Engineer: The target is a DUF6972 domain-containing protein from Cyanophyceae, possibly just one domain of it: MSGIEKQLTLDTRHIAKHLPDTPQMQILLQREGFVHVFNDEATMLRVAQAIIENGEFTGIIRNHERYGLYFASAIGYRIDINGSQILLHYGEIKVTGDNIMSFPAPDLANNWQFTEIWVDPTSIPPYILMLLGDDKNNFCILDPTENYKIIFACSSYEEAKLWLLEDEYERVEGRVLAEQVA

The starting binder is a nanobody: QVQLVESGGGSVQAGGSLRLSCAASGSISSFNLVGWFRQAPGKEREGVAALDFEDVILYYADSVKGRFTVSLDNAKNTVYLQMNSLKPEDTALYYCAATWVSADDPLDPSGYDYWGQGTQVTVSA

Backbone model:
Amino acid sequence: MSGIEKQLTLDTRHIAKHLPDTPQMQILLQREGFVHVFNDEATMLRVAQAIIENGEFTGIIRNHERYGLYFASAIGYRIDINGSQILLHYGEIKVTGDNIMSFPAPDLANNWQFTEIWVDPTSIPPYILMLLGDDKNNFCILDPTENYKIIFACSSYEEAKLWLLEDEYERVEGRVLAEQVA
Amino acid sequence: QVQLVESGGGSVQAGGSLRLSCAASGSISSFNLVGWFRQAPGKEREGVAALDFEDVILYYADSVKGRFTVSLDNAKNTVYLQMNSLKPEDTALYYCAATWVSADDPLDPSGYDYWGQGTQVTVSA
């Protein structure tokens, strides 16, 4: 668990897009096709505080530290343009100076069906990403070098593949399917 | 060429409502900022509301907070300004504006590159 030792303040400009039925949430949903939303503002505040106190450092993106924490009960949901919802149990904060942004993130621990390894051979050394898919059409791309941080998530394999191909990644042949382990 | 077209203006009695539309000829959500501005006769153009698409943040002038709401219909490339509880002092020519760049003050008209022709809103006592 990383130590977050400085005084941090929730950035109020960013909270509305991750709260149910706000204009900001609706705008984000239309733009991205989905949005991750806390159950309510009280849950968002509780999650942010819990991550400040007990969250695990998950990496640095664009000079902003990130921390995450799993919760026993659902803290929010992913909703798409059709209104379909998937419960979420993982929360993150992103630290921006003295401020934080808090958001629910995709659950990785649940029911993955397969993995793929993709390589960018143009990097020196070659860079590797991991694609995970589950049986509910959830797909995410993880960065093993950044403590398996989720860097992209979507609802179709074709979208995940396109994202990787546009950044010049090539799939390593083979797929490992999730199954009951002896 | 980027074109912005406002519509929905008109005359209404105080306390009434109007919804302005700003339709873009291209993808409106690819701008960094889309803003609503207004200019009353003899006054400077002033910012009313703005949408920052990068961070999905809404800005409102203090004089309209709680009464005006910005929303998006991305499929129609249109940003709306819902104006409720209208007052005579809201009477003005209303403009939609957009820019591809970040601005320190989204309600400052000098930060915007593309402008519509304007739509008149008149609120009678």
């Amino acid at each position: 668990m990383s130590g977050i030792e400085k005084q941090l303040t929730l950035d109020t400009r960013h909270i509305a897009k991750h709260l149910p039925d706000t204009p900001q949430m609706q705008i984000l949903l239309q733009r991205e096709g989905f949005v991750h939303v806390f159950n309510d503002e009280a849950t968002m505040l509780r999650v942010a505080q819990a991550i400040i106190e007990n969250g695990e450092f998950t990496g640095i993106i664009r000079n902003h530290e990130r921390y995450g924490l799993y919760f026993a009960s659902a803290i929010g949901y992913r909703i798409d343009i059709n209104g379909s919802q998937i419960l979420l149990h993982y929360g993150e904060i992103k630290v921006t100076g003295d401020n934080i942004m808090s958001f629910p993130a995709p659950d990785l621990a649940n029911n993955w069906q397969f993995t793929e390894i993709w390589v960018d051979p143009t990097s020196i050394p070659p860079y590797i990403l991991m694609l995970l898919g589950d049986d509910k059409n959830n797909f995410c791309i993880l960065d093993p070098t950044e403590n398996y941080k989720i860097i992209f998530a979507c609802s179709s394999y074709e979208e995940a593949k396109l994202w990787l191909l546009e950044d010049e990644y090539e799939r390593v042949e083979g797929r490992v399917l999730a199954e009951q382990v002896a | 060429q980027v074109q912005l077209v406002e519509s929905g203006g008109g005359s209404v009695q105080a306390g009434g409502s109007l919804r302005l539309s700003c339709a873009a000829s291209g993808s409106i959500s690819s701008f960094n900022l889309v803003g609503w501005f207004r200019q009353a006769p003899g006054k400077e153009r002033e910012g009313v509301a703005a949408l920052d698409f990068e961070d999905v943040i809404l800005y409102y002038a203090d004089s309209v907070k709680g009464r005006f709401t910005v929303s998006l219909d991305n499929a129609k490339n249109t940003v709306y300004l819902q104006m409720n509880s209208l007052k005579p002092e809201d009477t003005a020519l209303y403009y939609c504006a957009a820019t591809w760049v970040s601005a320190d003050d989204p309600l400052d008209p000098s930060g915007y590159d593309y402008w519509g022709q304007g739509t008149q809103v008149t609120v009678s006592a």

Where does it sit?

Analyst: On a mostly helical site comprising target Arg13, His14, Pro23, Gln24, Ile27, Leu28, Gln30 and Arg31, plus Lys17 in a loop. Numbering is sequential along each chain, not an antibody scheme. All structures and binding effects here are predicted rather than measured.

Engineer: Each step is compared with the reference, the best design so far. Evaluate the binder substitutions Leu51Phe + Asp55Phe + Ile57Asn: better, worse or equivalent?

Analyst: Predicted to be far worse. In the reference, these CDR2 residues all meet the target: Leu51 touches Ile27, Asp55 touches His14 and makes a backbone hydrogen bond with Lys17, and Ile57 lies against Arg13 and His14. The variant has no reliable pose, and the blame cannot be apportioned.

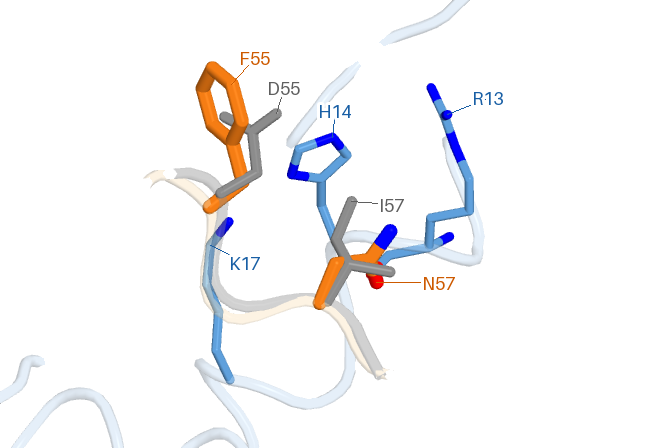
Asp55Phe + Ile57Asn overlaid on the reference pose near target Arg13, His14 and Lys17, with old side chains gray, new ones orange and target residues blue. In every panel, a dashed line is a polar contact in that particular model; only those that persist from model to model count as bonds in the text.

Engineer: Should Ser29Trp go into affinity maturation?

Analyst: Yes; it is predicted to boost binding and joins the reference. In CDR1, Ser29 only grazes target Arg31, whereas tryptophan reaches Ile27, Gln30 and Arg31. Its broad ring probably buries helix surface that serine leaves exposed. Binder Glu54 also gains a backbone hydrogen bond with target Arg31.

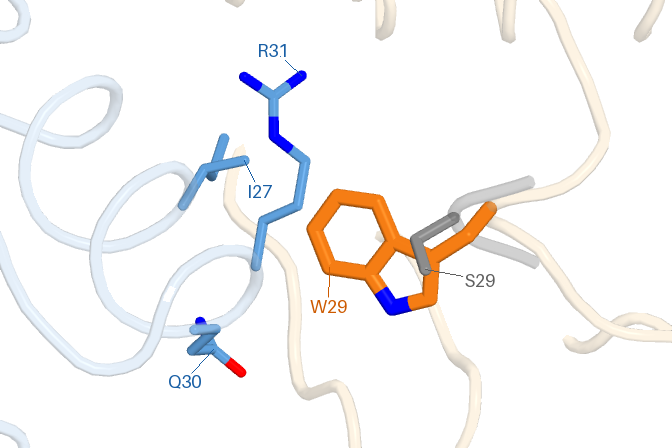
Ser29Trp beside target Ile27, Gln30 and Arg31.

Engineer: Explain what Asp55Thr does to binding.

Analyst: It impairs predicted binding. Threonine keeps the backbone hydrogen bond with target Lys17 but loses the His14 contact. It also removes a negative charge that plausibly suits this basic patch.

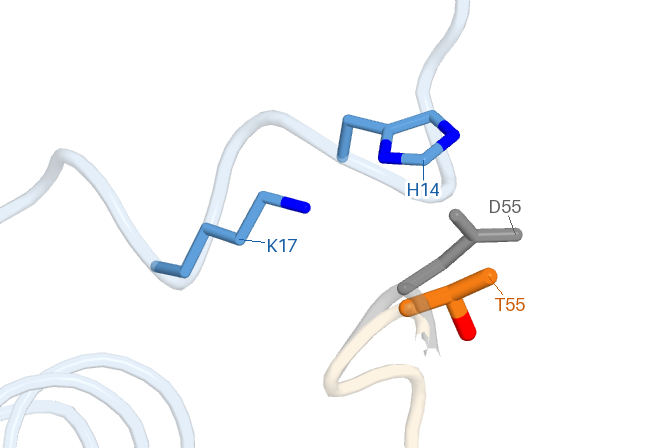
Asp55Thr beside target His14 and Lys17.

Engineer: Does Asp55Gly + Val56Ser + Ile57Met improve affinity?

Analyst: No, computed affinity drops sharply, and no dependable pose emerges. Binder Val56 normally nestles against target Gln24, Ile27 and Leu28, while its two neighbours contact His14. Serine may be too polar there and glycine too flexible, but neither change is isolated.

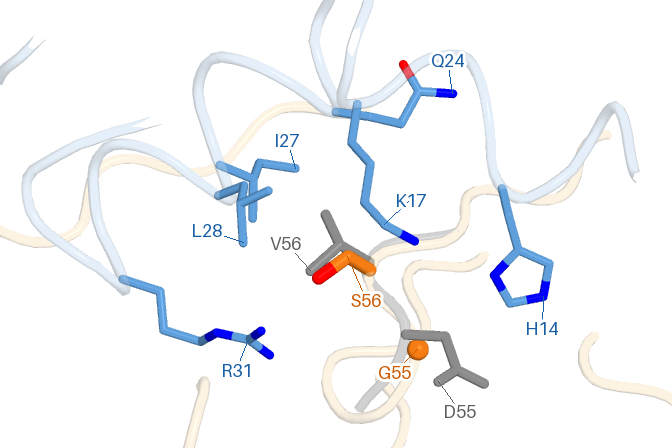
Val56Ser + Asp55Gly overlaid on the reference pose near target His14, Lys17, Gln24, Ile27 and Leu28.

Engineer: Does Val56Tyr make the binder stickier?

Analyst: No, far less sticky in the prediction, with no convincing placement. The space valine fills among target Gln24, Ile27 and Leu28 is probably too tight for an aromatic ring.

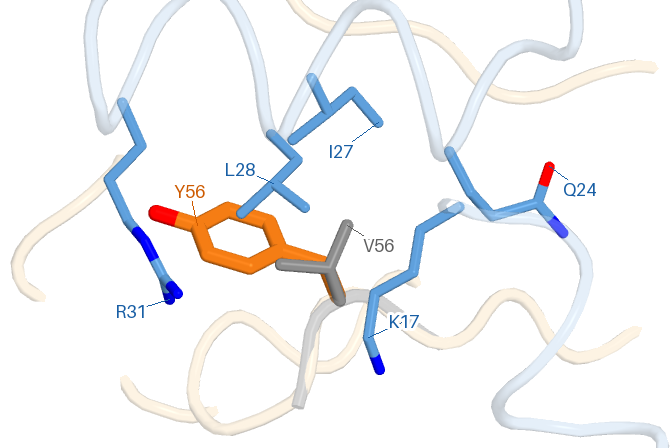
Val56Tyr overlaid on the reference pose near target Gln24, Ile27 and Leu28.

Engineer: Does Leu58Pro reduce the binder's hold?

Analyst: Yes, the modelled hold is greatly reduced, and the pose becomes uncertain. Leu58 in CDR2 rests against target Pro23 and Gln24. Proline has less reach and restricts the backbone, so it may distort this segment.

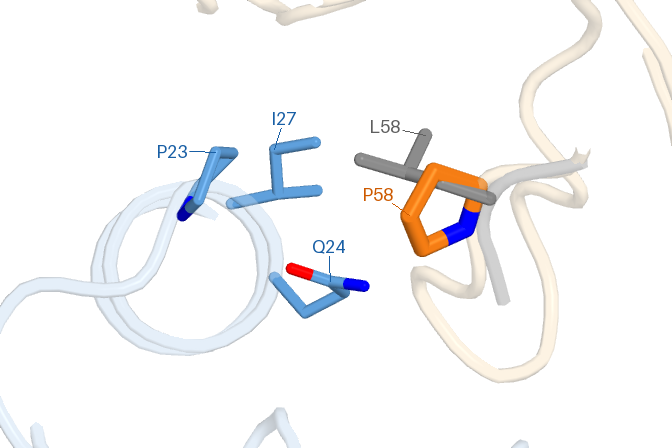
Leu58Pro overlaid on the reference pose near target Pro23, Gln24 and Ile27.

Engineer: Evaluate Phe53Ile + Leu58Lys.

Analyst: A far worse binder by prediction, without a settled pose. Phe53 in CDR2 makes a backbone hydrogen bond with target Arg31, which isoleucine might disturb indirectly. Lysine puts a charge where leucine covers target Pro23 and Gln24. Either could be responsible.

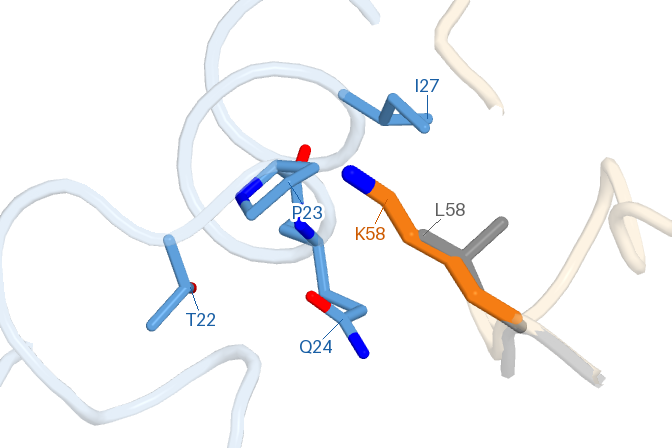
Leu58Lys overlaid on the reference pose near target Thr22, Pro23, Gln24 and Ile27.

Engineer: Should Trp29Ser + Leu58Ile go forward?

Analyst: No; it is expected to undermine binding. Isoleucine still touches target Pro23 and Gln24, but serine gives up tryptophan's contacts with Ile27, Gln30 and Arg31. Binder Glu54 also loses its bond to target Arg31, and binder Asn74 its packing against Gln30. Given the earlier Ser29Trp result, the reversal is the likelier cause.

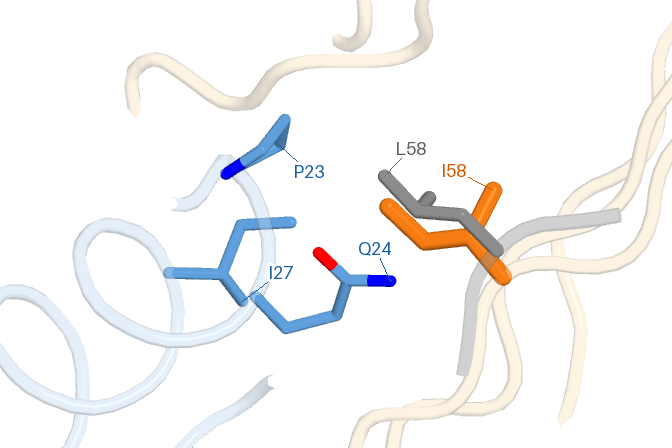
Leu58Ile beside target Pro23, Gln24 and Ile27.

Engineer: What does Val56Ile + Ile57Val do to binding?

Analyst: It enhances predicted binding, and both substitutions enter the reference. Binder Ile56 retains target Gln24, Ile27 and Leu28 and adds Arg31, while the smaller Val57 still meets target Arg13 and His14. An extra carbon at 56 may fill the space better, though the two effects are not separated.

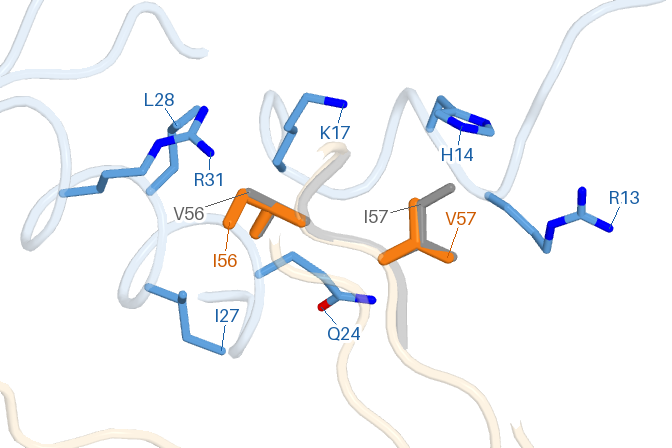
Val56Ile + Ile57Val beside target Arg13, His14, Gln24, Ile27, Leu28 and Arg31.

Engineer: Tell me whether Asn32Tyr + Asp55Glu + Trp100Tyr improves affinity.

Analyst: Yes, computed affinity improves, making this the reference. Binder Glu55 preserves the negative charge, the contact with target His14 and the backbone bond with Lys17. Positions 32 in CDR1 and 100 in CDR3 have no consistent target contact before or after, so the contacts do not explain the gain.

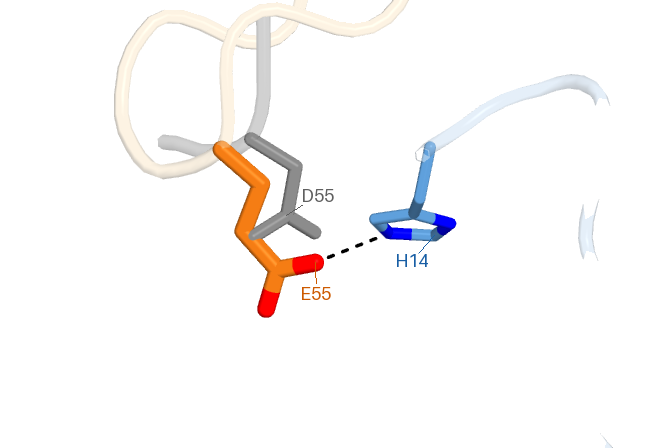
Asp55Glu beside target His14.

Engineer: Does Glu54Arg + Glu55Ile make it stickier?

Analyst: No, it is modelled as much less sticky, with no trustworthy pose. The two CDR2 glutamates make backbone hydrogen bonds with target Arg31 and Lys17, respectively. Removing both acids and adding arginine plausibly creates repulsion from those positive residues.

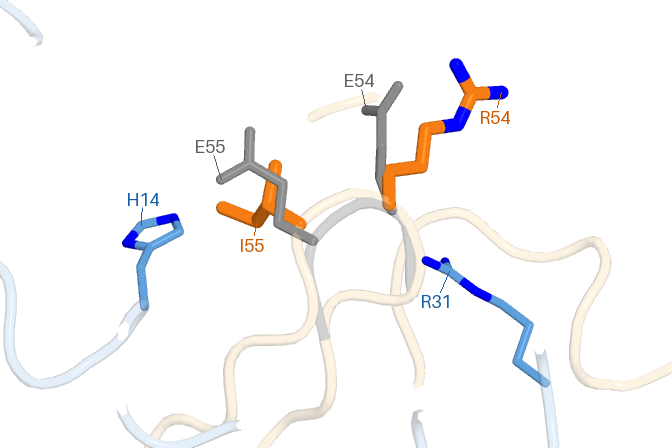
Glu54Arg + Glu55Ile overlaid on the reference pose near target His14 and Arg31.

Engineer: Does Leu58Glu loosen the hold?

Analyst: Yes, the predicted hold is far weaker, and the placement unresolved. Although the site is basic overall, leucine's spot against target Pro23 and Gln24 seems to need a nonpolar side chain.

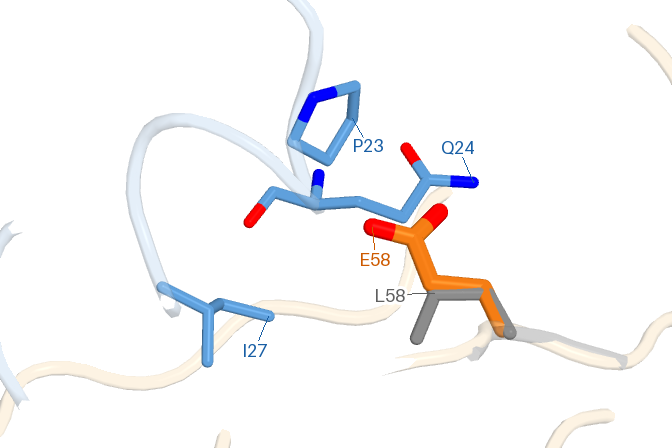
Leu58Glu overlaid on the reference pose near target Pro23, Gln24 and Ile27.

Engineer: Is Leu51Ser better, worse or equivalent?

Analyst: Far worse, as computed, with no reliable pose. Binder Leu51 leans on target Ile27, a hydrophobic contact that small, polar serine probably cannot replace.

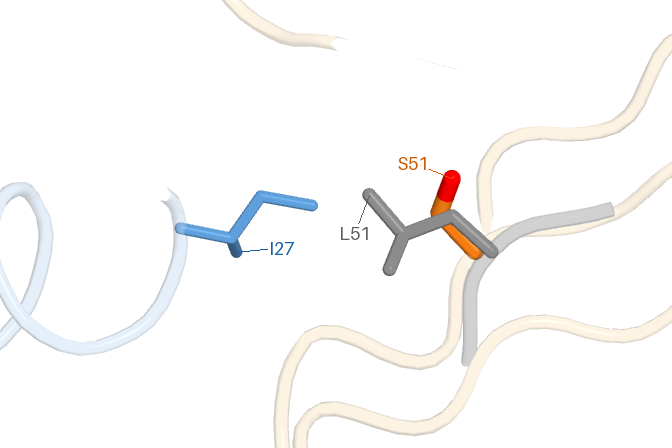
Leu51Ser beside target Ile27.

Engineer: Should Tyr59Phe go into affinity maturation?

Analyst: Optional; predicted binding is about the same, and the reference keeps tyrosine. Either ring at this CDR2 position lies against target Arg13, suggesting the hydroxyl contributes little.

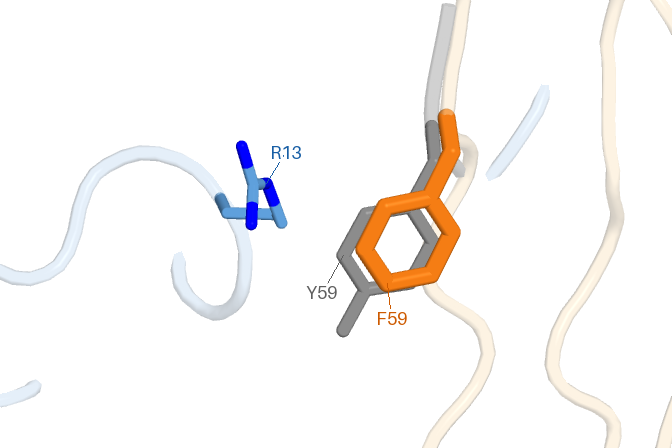
Tyr59Phe beside target Arg13.

Engineer: Explain the effect of Leu51Trp.

Analyst: It severely impairs modelled binding and leaves the pose in doubt. Tryptophan is hydrophobic but probably too bulky for leucine's place against target Ile27. Together with the serine result, this suggests a narrow size preference.

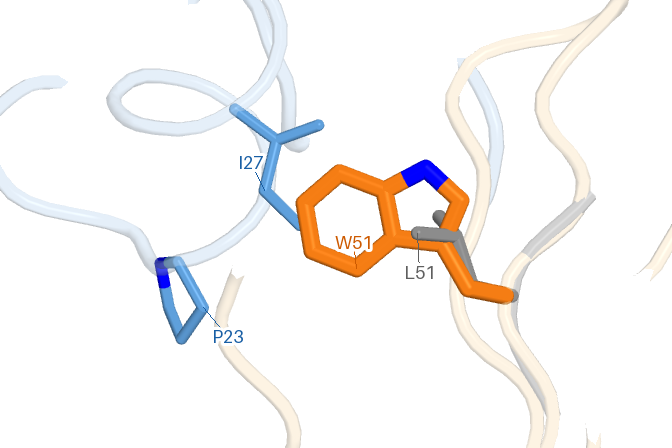
Leu51Trp overlaid on the reference pose near target Pro23 and Ile27.

Engineer: Does Glu54Tyr + Ile56Phe + Leu58Val improve affinity?

Analyst: No, expected affinity falls steeply, with no clear placement. In the reference, binder Ile56 is surrounded by target Lys17, Gln24, Ile27, Leu28 and Arg31, so phenylalanine may crowd it, echoing Val56Tyr. Losing the acid near target Arg31 or shortening the side chain against Pro23 could also contribute.

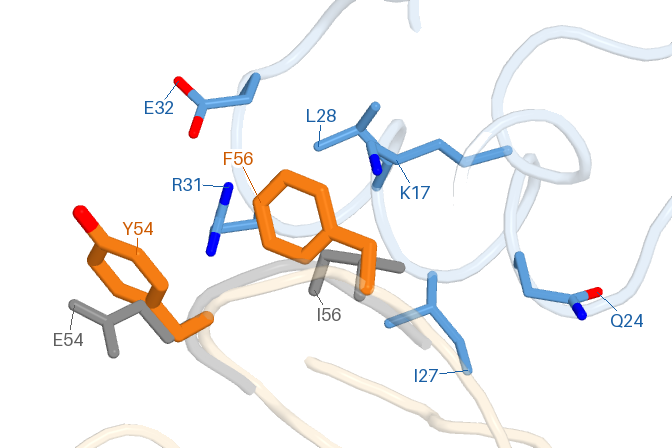
Ile56Phe + Glu54Tyr overlaid on the reference pose near target Lys17, Gln24, Ile27, Leu28, Arg31 and Glu32.

Engineer: Is the binder stickier with Glu55Arg + Val57His + Tyr59Glu?

Analyst: No, far less sticky by prediction, and no credible pose results. The replaced residues together cover target Arg13 and His14. Arginine may be repelled there, histidine may fit poorly, and glutamate removes the ring against Arg13, but their shares are unknown.

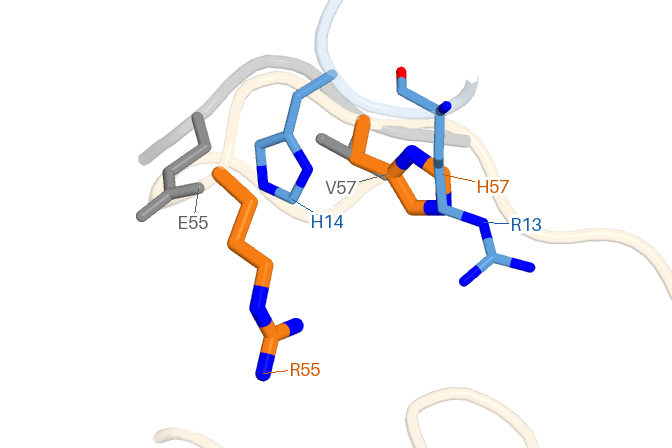
Glu55Arg + Val57His overlaid on the reference pose near target Arg13 and His14.

Engineer: Which design is best overall?

Analyst: The one carrying Ser29Trp + Asn32Tyr + Asp55Glu + Val56Ile + Ile57Val + Trp100Tyr. It is predicted to bind far better than the start, with moderate confidence in its interface.

Its sequence is: QVQLVESGGGSVQAGGSLRLSCAASGSIWSFYLVGWFRQAPGKEREGVAALDFEEIVLYYADSVKGRFTVSLDNAKNTVYLQMNSLKPEDTALYYCAATYVSADDPLDPSGYDYWGQGTQVTVSA

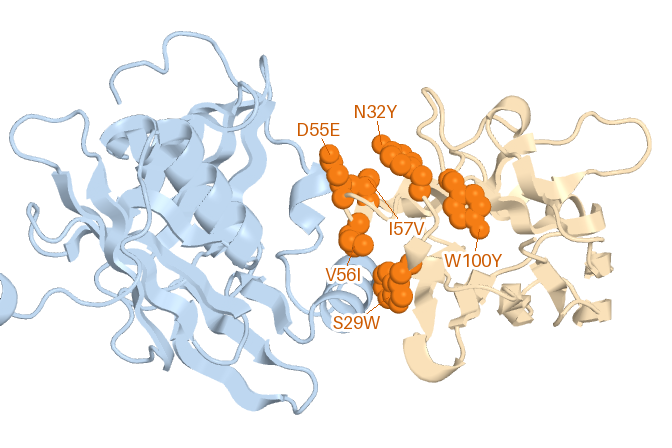
The final complex, with the target pale blue, the binder pale orange and side chains that differ from the start as orange spheres.

Engineer: What does this target want from a binder?

Analyst: The predictions favor an interface carried by CDR2, with CDR1 Trp29 covering target Ile27, Gln30 and Arg31. Binder framework residues Thr69, Leu72 and Asn74 add support at target Pro23, Ile27 and Gln30.

Within CDR2, they favor medium aliphatic side chains against the helix: leucine at 51 and 58, and isoleucine at 56. Facing target Arg13 and His14, they favor valine at 57, as paired with Ile56, and accept tyrosine or phenylalanine at 59. Acids at 54 and 55 appear to suit the basic surroundings, while positions 53 to 55 supply backbone hydrogen bonds.

They disfavor serine or tryptophan at 51, threonine at 55, aromatic rings at 56, and proline or charge at 58. Positive charge at 54 or 55 also looks unfavorable, though that evidence comes only from combined substitutions.